# Fitting a nanobody to a WYL domain

How does a protein grip a surface that is both greasy and charged? The target, a WYL domain-containing protein from Bacillaceae, presents strands on which aromatic and aliphatic side chains lie among lysines, arginines and a glutamate. Covering the nonpolar groups is favorable, but stripping water from their charged neighbors has a price.

Target sequence: MINFIKRACDNKTPIQIIYIDNDHQISQRTIEVLAISQTTVKAYCYTKCQFRQFKLSNILSVGSIKQGRVS

Starting nanobody: QVQLVESGGGSVQAGGSLRLSCAASGKTSSIDSLGWFRQAPGKEREGVAALYVEKGRTYYADSVKGRFTVSLDNAKNTVYLQMNSLKPEDTALYYCAADDPDYYNDDDDYGMHYWGQGTQVTVSA

Folding the sequences together gives this model.
Amino acid sequence: MINFIKRACDNKTPIQIIYIDNDHQISQRTIEVLAISQTTVKAYCYTKCQFRQFKLSNILSVGSIKQGRVS
Amino acid sequence: QVQLVESGGGSVQAGGSLRLSCAASGKTSSIDSLGWFRQAPGKEREGVAALYVEKGRTYYADSVKGRFTVSLDNAKNTVYLQMNSLKPEDTALYYCAADDPDYYNDDDDYGMHYWGQGTQVTVSA
């Protein structure tokens, strides 16, 4: 999981995550990862149209979004 | 600490344009993220436009894409929101917001750390 997120950050590739918040609500988020710390991910969340910080321990899954960059 | 002061709000007829300004002062050198948000009466605050400073990346809500442009003047520590082709549904209190990674906690639900007081934009039909 962490290596997938790191590659997405390096490649500037939007990804989908399944995230559980502190109220135990599960949601799917489309994000662009901007920075990664030991415990958190700074991202732009397209789903909410805002910058967000996500706890790594609360990311339940990650998945690719097909990138439309073909020359 | 960082202080944000918005200006440029006002009343305009539909189809018109406004440019909002947000002057940042204080310890601004570590700010990494800037954004514009809006809240209409009885509605949740929503993100409008965002800028990640170091990488110069900009993001827009679908409802404003192509009409609004966010930009930064580093020399003046001022972020702008150019709003064109304004519609009555753009009527809201517009807030400037900023984030500093040095003050950012591990808390997973907080967005921007610093907020301005807002500037009113009213678009009449």

Numbering is sequential along each chain and follows no antibody scheme. All structures and binding outcomes here are computed, with no experiment behind them. Each step edits the current lead, initially the starting nanobody.

## CDR1 and CDR2

Q: Is the D32Y, Y59V variant worth pursuing for binding?

A: No, it is predicted to bind worse. In CDR1, Asp32 forms a salt bridge with target Lys42. In CDR2, Tyr59 hydrogen-bonds to target Glu32 and lies against target Tyr44, Tyr46 and Phe51. The variant cannot be placed reliably, and losing either the charge or the ring could be responsible.

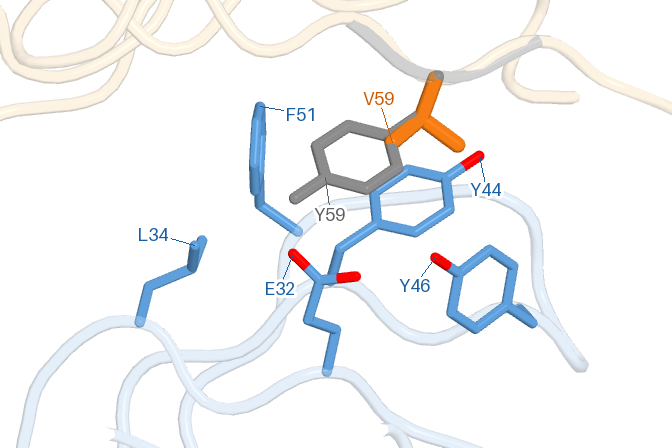
Y59V on the earlier pose, with the old side chain gray, the new one orange, and target Glu32, Tyr44, Tyr46 and Phe51 blue. These views use one predicted model apiece and draw its polar contacts as dashes; the description keeps to bonds found in a majority of the models.

Q: In what direction, if any, would K55R move binding?

A: Downward, by prediction. Binder Lys55 hydrogen-bonds to the backbone of target Leu34. Arginine keeps the charge but leaves the pose uncertain; its broader tip may fit poorly in this arrangement.

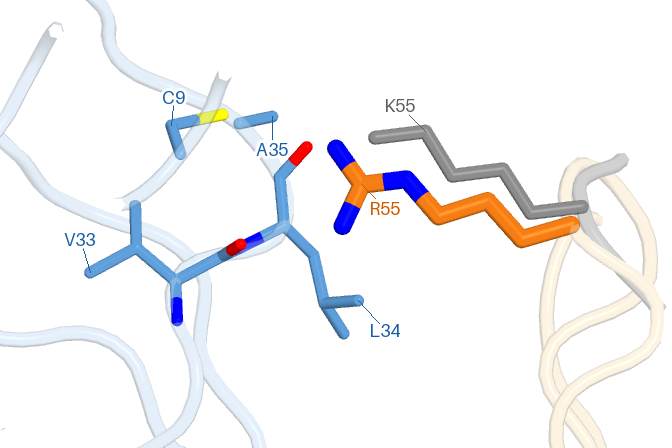
K55R on the earlier pose, beside target Val33, Leu34 and Ala35.

Q: Does V53I with Y59F weaken binding?

A: No, predicted binding strengthens, and this becomes the current lead. Binder position 53 has no steady contact before or after. Binder Phe59 lacks the hydroxyl that bonded to target Glu32, but rests against that residue and target Leu34, Tyr44 and Phe51. The pose shifts, adding framework backbone hydrogen bonds to target Gln50. Neither edit can be credited alone.

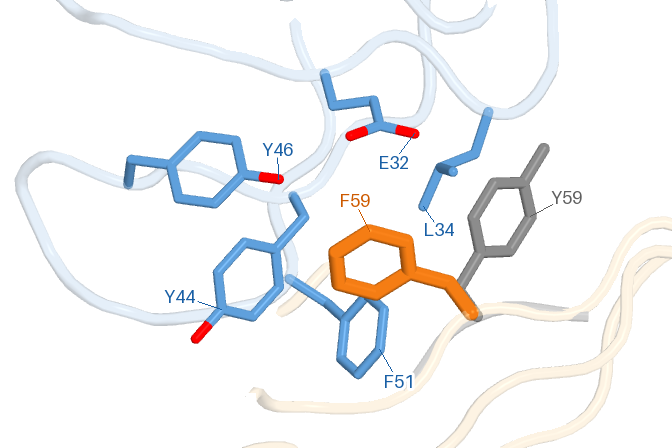
Y59F, with the old binder on the new pose, among target Glu32, Leu34, Tyr44 and Phe51.

Q: Is Y52L worth pursuing?

A: No, modelled binding is worse. Tyr52 of CDR2 covers target Leu34, Ala35 and Lys42, whereas leucine yields no dependable pose. Hydrophobicity alone seems insufficient here.

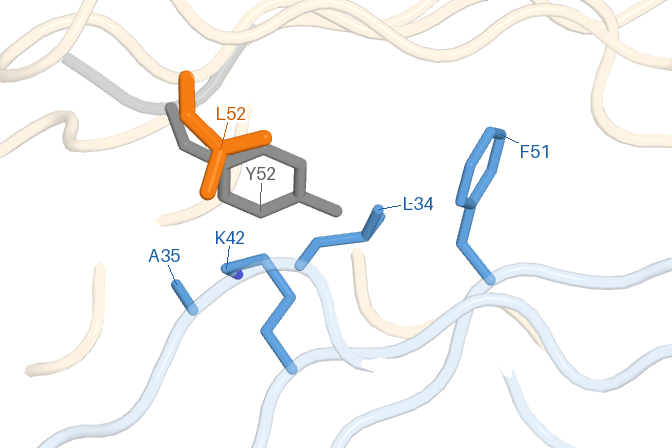
Y52L beside target Leu34, Ala35 and Lys42.

## CDR3 and its neighboring loops

Q: Which way, if any, would G111P move binding?

A: Upward in the prediction, so proline joins the current lead. Gly111 of CDR3 makes a backbone hydrogen bond to target Lys42. In a shifted pose, proline touches target Gln50 and bonds through its backbone to target Gln53, while binder Asp100's backbone picks up target Lys42. Proline may also help by stiffening the loop.

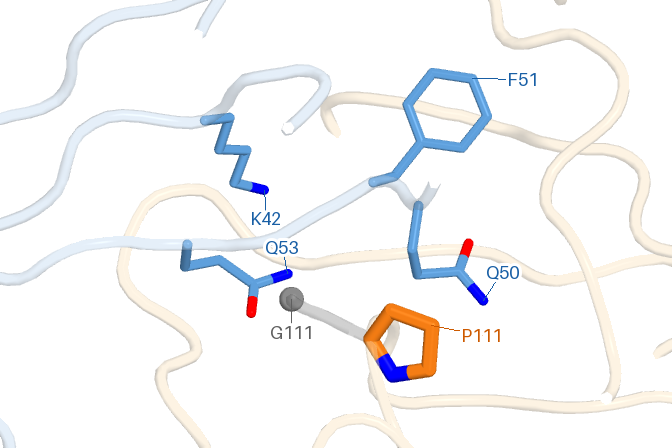
G111P near target Lys42, Gln50 and Gln53.

Q: Does D32N with F59W weaken binding?

A: Yes, the predicted loss is large, and no reliable pose emerges. Asparagine removes the charge paired with target Lys42, and tryptophan may crowd the patch around target Tyr44 and Phe51. The two effects cannot be separated.

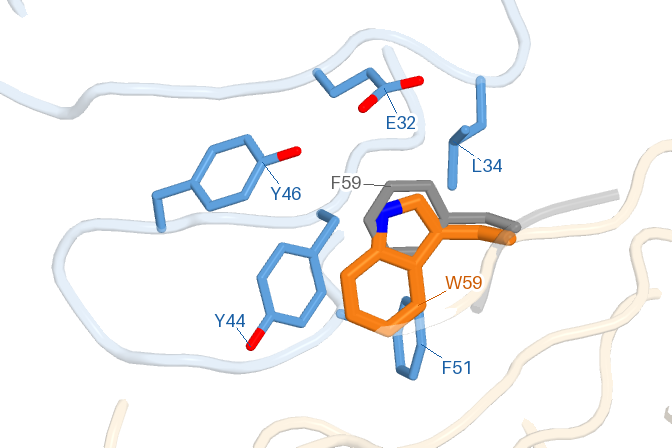
F59W among target Leu34, Tyr44, Tyr46 and Phe51.

Q: Is the Y52G, N105W variant worth pursuing?

A: No, it is expected to bind far worse. Glycine deletes the ring lying on target Leu34, Ala35 and Lys42. Tryptophan adds bulk where CDR3's Asn105 only grazes target Arg52 and Gln53. With the new pose uncertain, either could contribute.

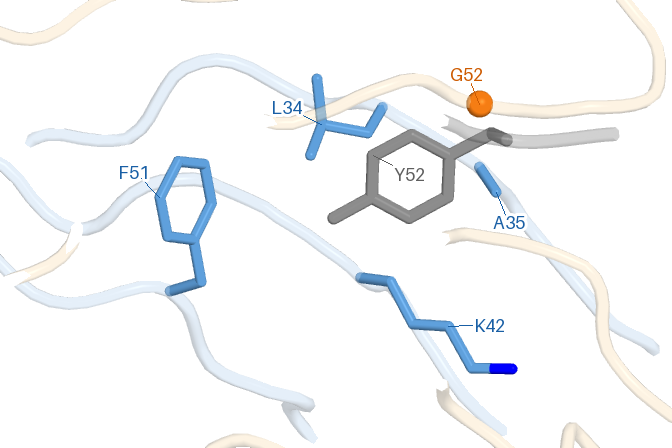
Y52G beside target Leu34, Ala35 and Lys42.

Q: Where, if anywhere, would S33Y with Y104F move binding?

A: Downward, as computed. Binder Tyr33 leans on target Lys42, which serine only brushed, while binder Tyr52 and Asp100 lose their contacts with that lysine. Binder Phe104 stays against target Gln53, Phe54 and Lys55 but gives up tyrosine's hydrogen bond to target Tyr19. Crowding, the missing hydroxyl or both may matter.

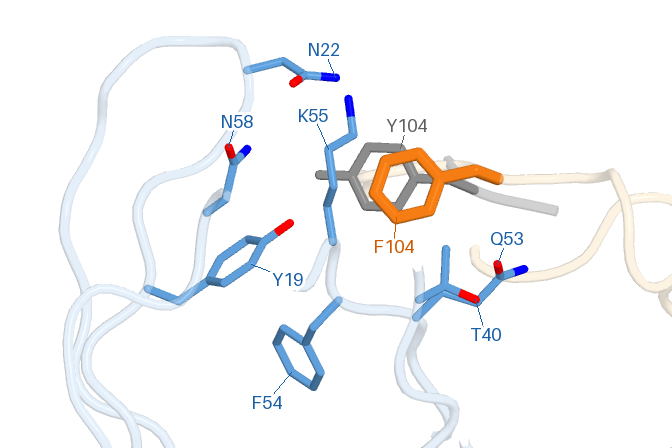
Y104F with target Tyr19, Gln53, Phe54 and Lys55.

Q: Does K55R weaken binding in the current lead?

A: No, predicted binding looks about the same, and lysine stays. Binder position 55 now forms a salt bridge with target Asp10, which either side chain can supply. The partner has changed since this edit was first tried, which may explain the different answer.

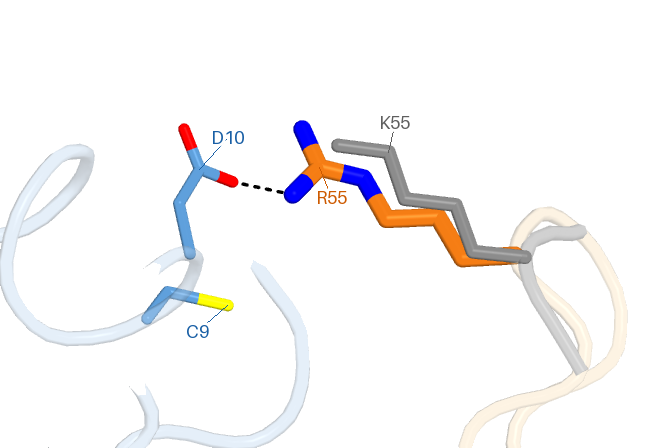
K55R beside target Cys9 and Asp10.

## The polar side chains of CDR3

Q: Is N105R worth pursuing?

A: No, it is predicted to bind far worse. Arginine loses asparagine's light touch on target Arg52 and Gln53, and binder Asp100 and Asp102 lose hydrogen bonds to the target. A positive charge near this basic surface may unsettle the loop in its present form.

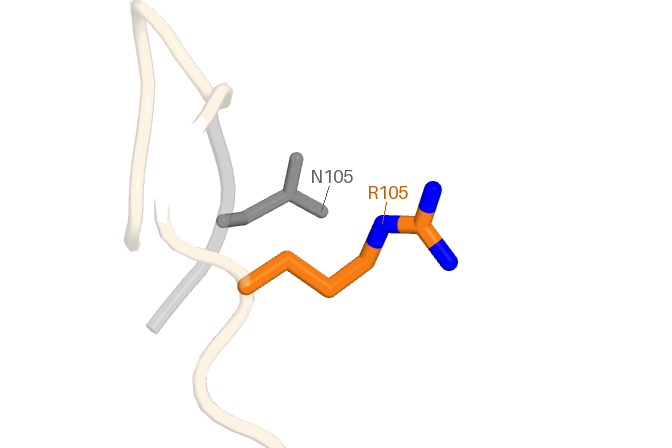
N105R, with no target residue close enough to draw.

Q: In what direction, if any, would N105R with Y110H move binding?

A: Upward, by prediction, and both edits enter the current lead. Binder Arg105 now grazes target Arg52 and Gln53, and binder His110 brushes that glutamine where tyrosine had no steady contact. Binder Asp102 trades target Ser37 for target Gln38 and Thr39. Y110H, untested alone, thus reverses the outcome of N105R, though these contacts do not explain why.

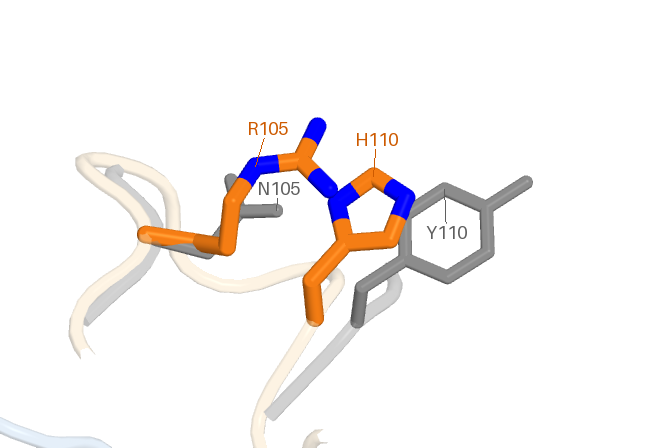
N105R and Y110H, with no target residue close enough to draw.

Q: Does D99N weaken binding?

A: No, it strengthens modelled binding and is carried forward. Binder Asp99 has a salt bridge to target Lys42 and a hydrogen bond to target Gln53; asparagine keeps neither. The pose shifts, giving up framework hydrogen bonds but bringing binder Ser33 and Tyr52 onto target Phe51, and binder Ala50 onto target Tyr44. Better coverage of these rings may outweigh the losses.

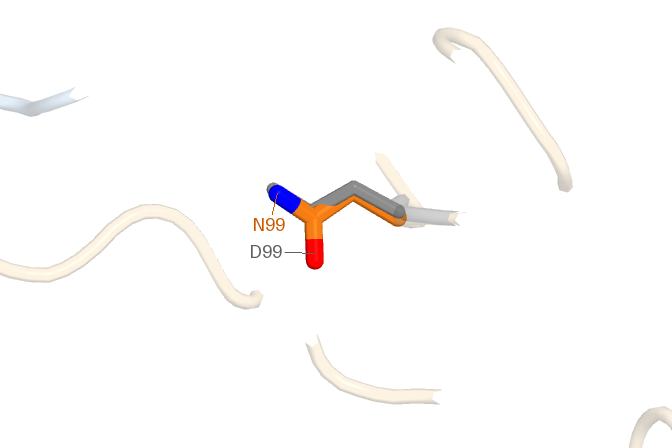
D99N, with the old binder on the new pose and no target residue close enough to draw.

Q: Is the D106Y, P111V variant worth pursuing?

A: No, computed binding is far worse. Binder Asp106 forms a salt bridge with target Arg52 and hydrogen-bonds to target Tyr19, whereas tyrosine merely rests on target Lys55. Valine exchanges proline's contact with target Gln50 for one with target Arg52. The lost polar network is a plausible cause, but neither edit is isolated.

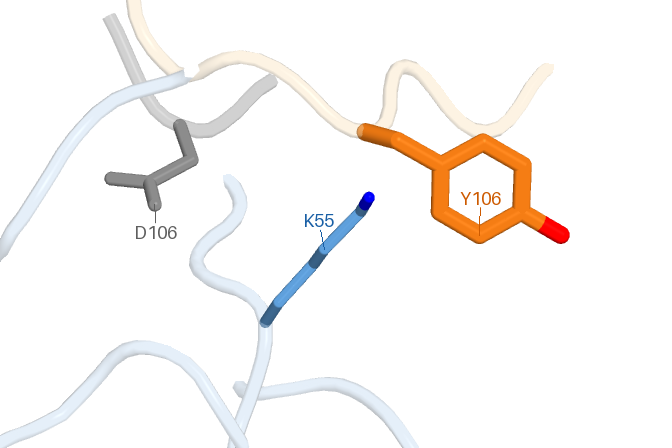
D106Y near target Lys55, with the old binder on the new pose.

## The target's nonpolar patch and its arginines

Q: Which way, if any, would Y52Q move binding?

A: Steeply downward in the prediction. Binder Tyr52 now lies across target Leu34, Lys42 and Phe51, and the glutamine variant finds no trustworthy placement. Together with the leucine result, this suggests that the flat aromatic ring matters.

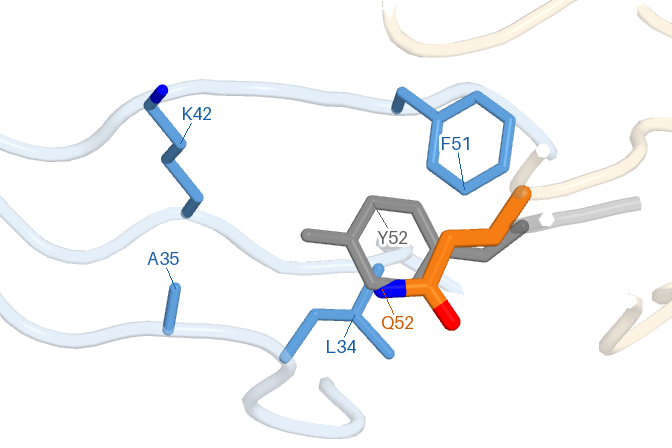
Y52Q beside target Leu34, Ala35, Lys42 and Phe51.

Q: Does D108Y weaken binding?

A: Yes, modelled binding falls sharply. Asp108 of CDR3 forms salt bridges with target Arg29 and Arg52, while tyrosine only skims the latter. Binder Arg105 and Asp106 also lose hydrogen bonds to the target. A bulky neutral ring apparently cannot replace a carboxylate beside the target's arginines.

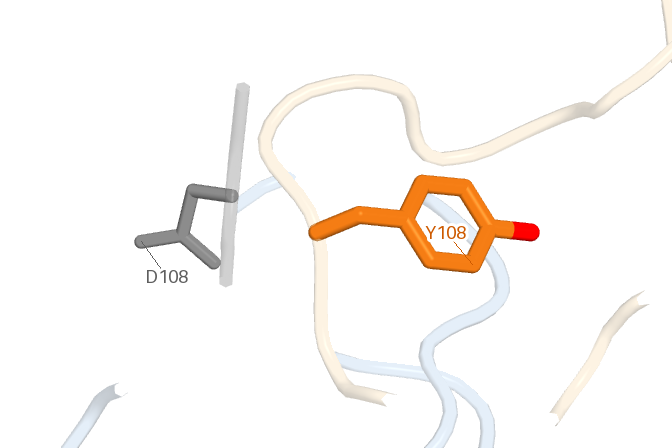
D108Y, with the old binder on the new pose and no target residue close enough to draw.

Q: Is F59M worth pursuing?

A: No, it is expected to bind far worse. Binder Phe59 nestles against target Glu32, Leu34, Tyr44, Tyr46 and Phe51, whereas methionine leaves the pose unresolved. A flexible chain probably matches this aromatic cluster less well than a rigid ring.

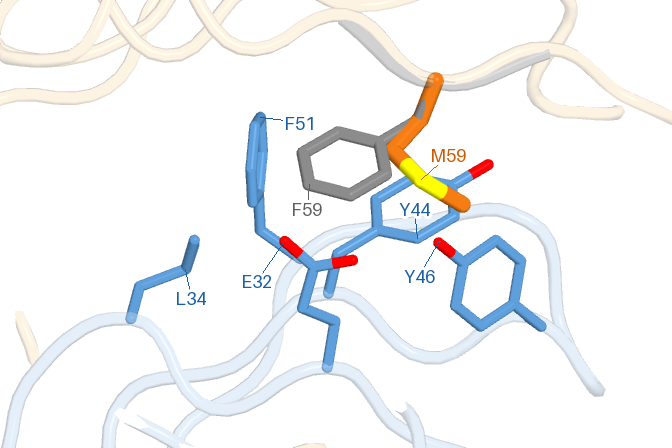
F59M on the earlier pose, among target Glu32, Leu34, Tyr44, Tyr46 and Phe51.

## The whole interface

The best design carries V53I, Y59F, D99N, N105R, Y110H and G111P. Its interface is modelled with confidence, and it is predicted to bind far better than the starting nanobody.

Final nanobody: QVQLVESGGGSVQAGGSLRLSCAASGKTSSIDSLGWFRQAPGKEREGVAALYIEKGRTFYADSVKGRFTVSLDNAKNTVYLQMNSLKPEDTALYYCAANDPDYYRDDDDHPMHYWGQGTQVTVSA

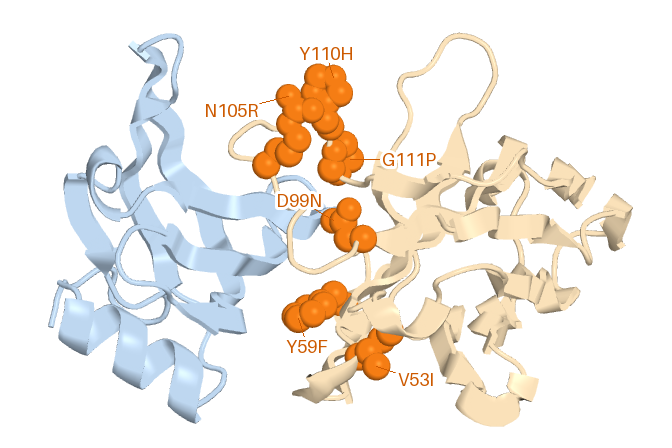
The final complex, with the target pale blue, the binder pale orange, and the side chains that differ from the start as orange spheres.

What does this target want from a binder? On the patch formed by target Leu34, Tyr44, Tyr46 and Phe51, the predictions favor the rings of binder Tyr52 and Phe59. For the charged surroundings they favor carboxylates: binder Asp108 beside target Arg29 and Arg52 and, on the weaker evidence of paired edits, binder Asp106 beside target Arg52 and binder Asp32 beside target Lys42. Within CDR3 they also favor proline at 111, neutral asparagine at 99, and Arg105 when His110 accompanies it.

They argue against leucine or glutamine at binder position 52, methionine at 59, tyrosine at 108, and N105R on its own. Glycine at 52, valine or tryptophan at 59, and new rings at 32, 33, 105 or 106 are also suspect, although each was tried only alongside another edit.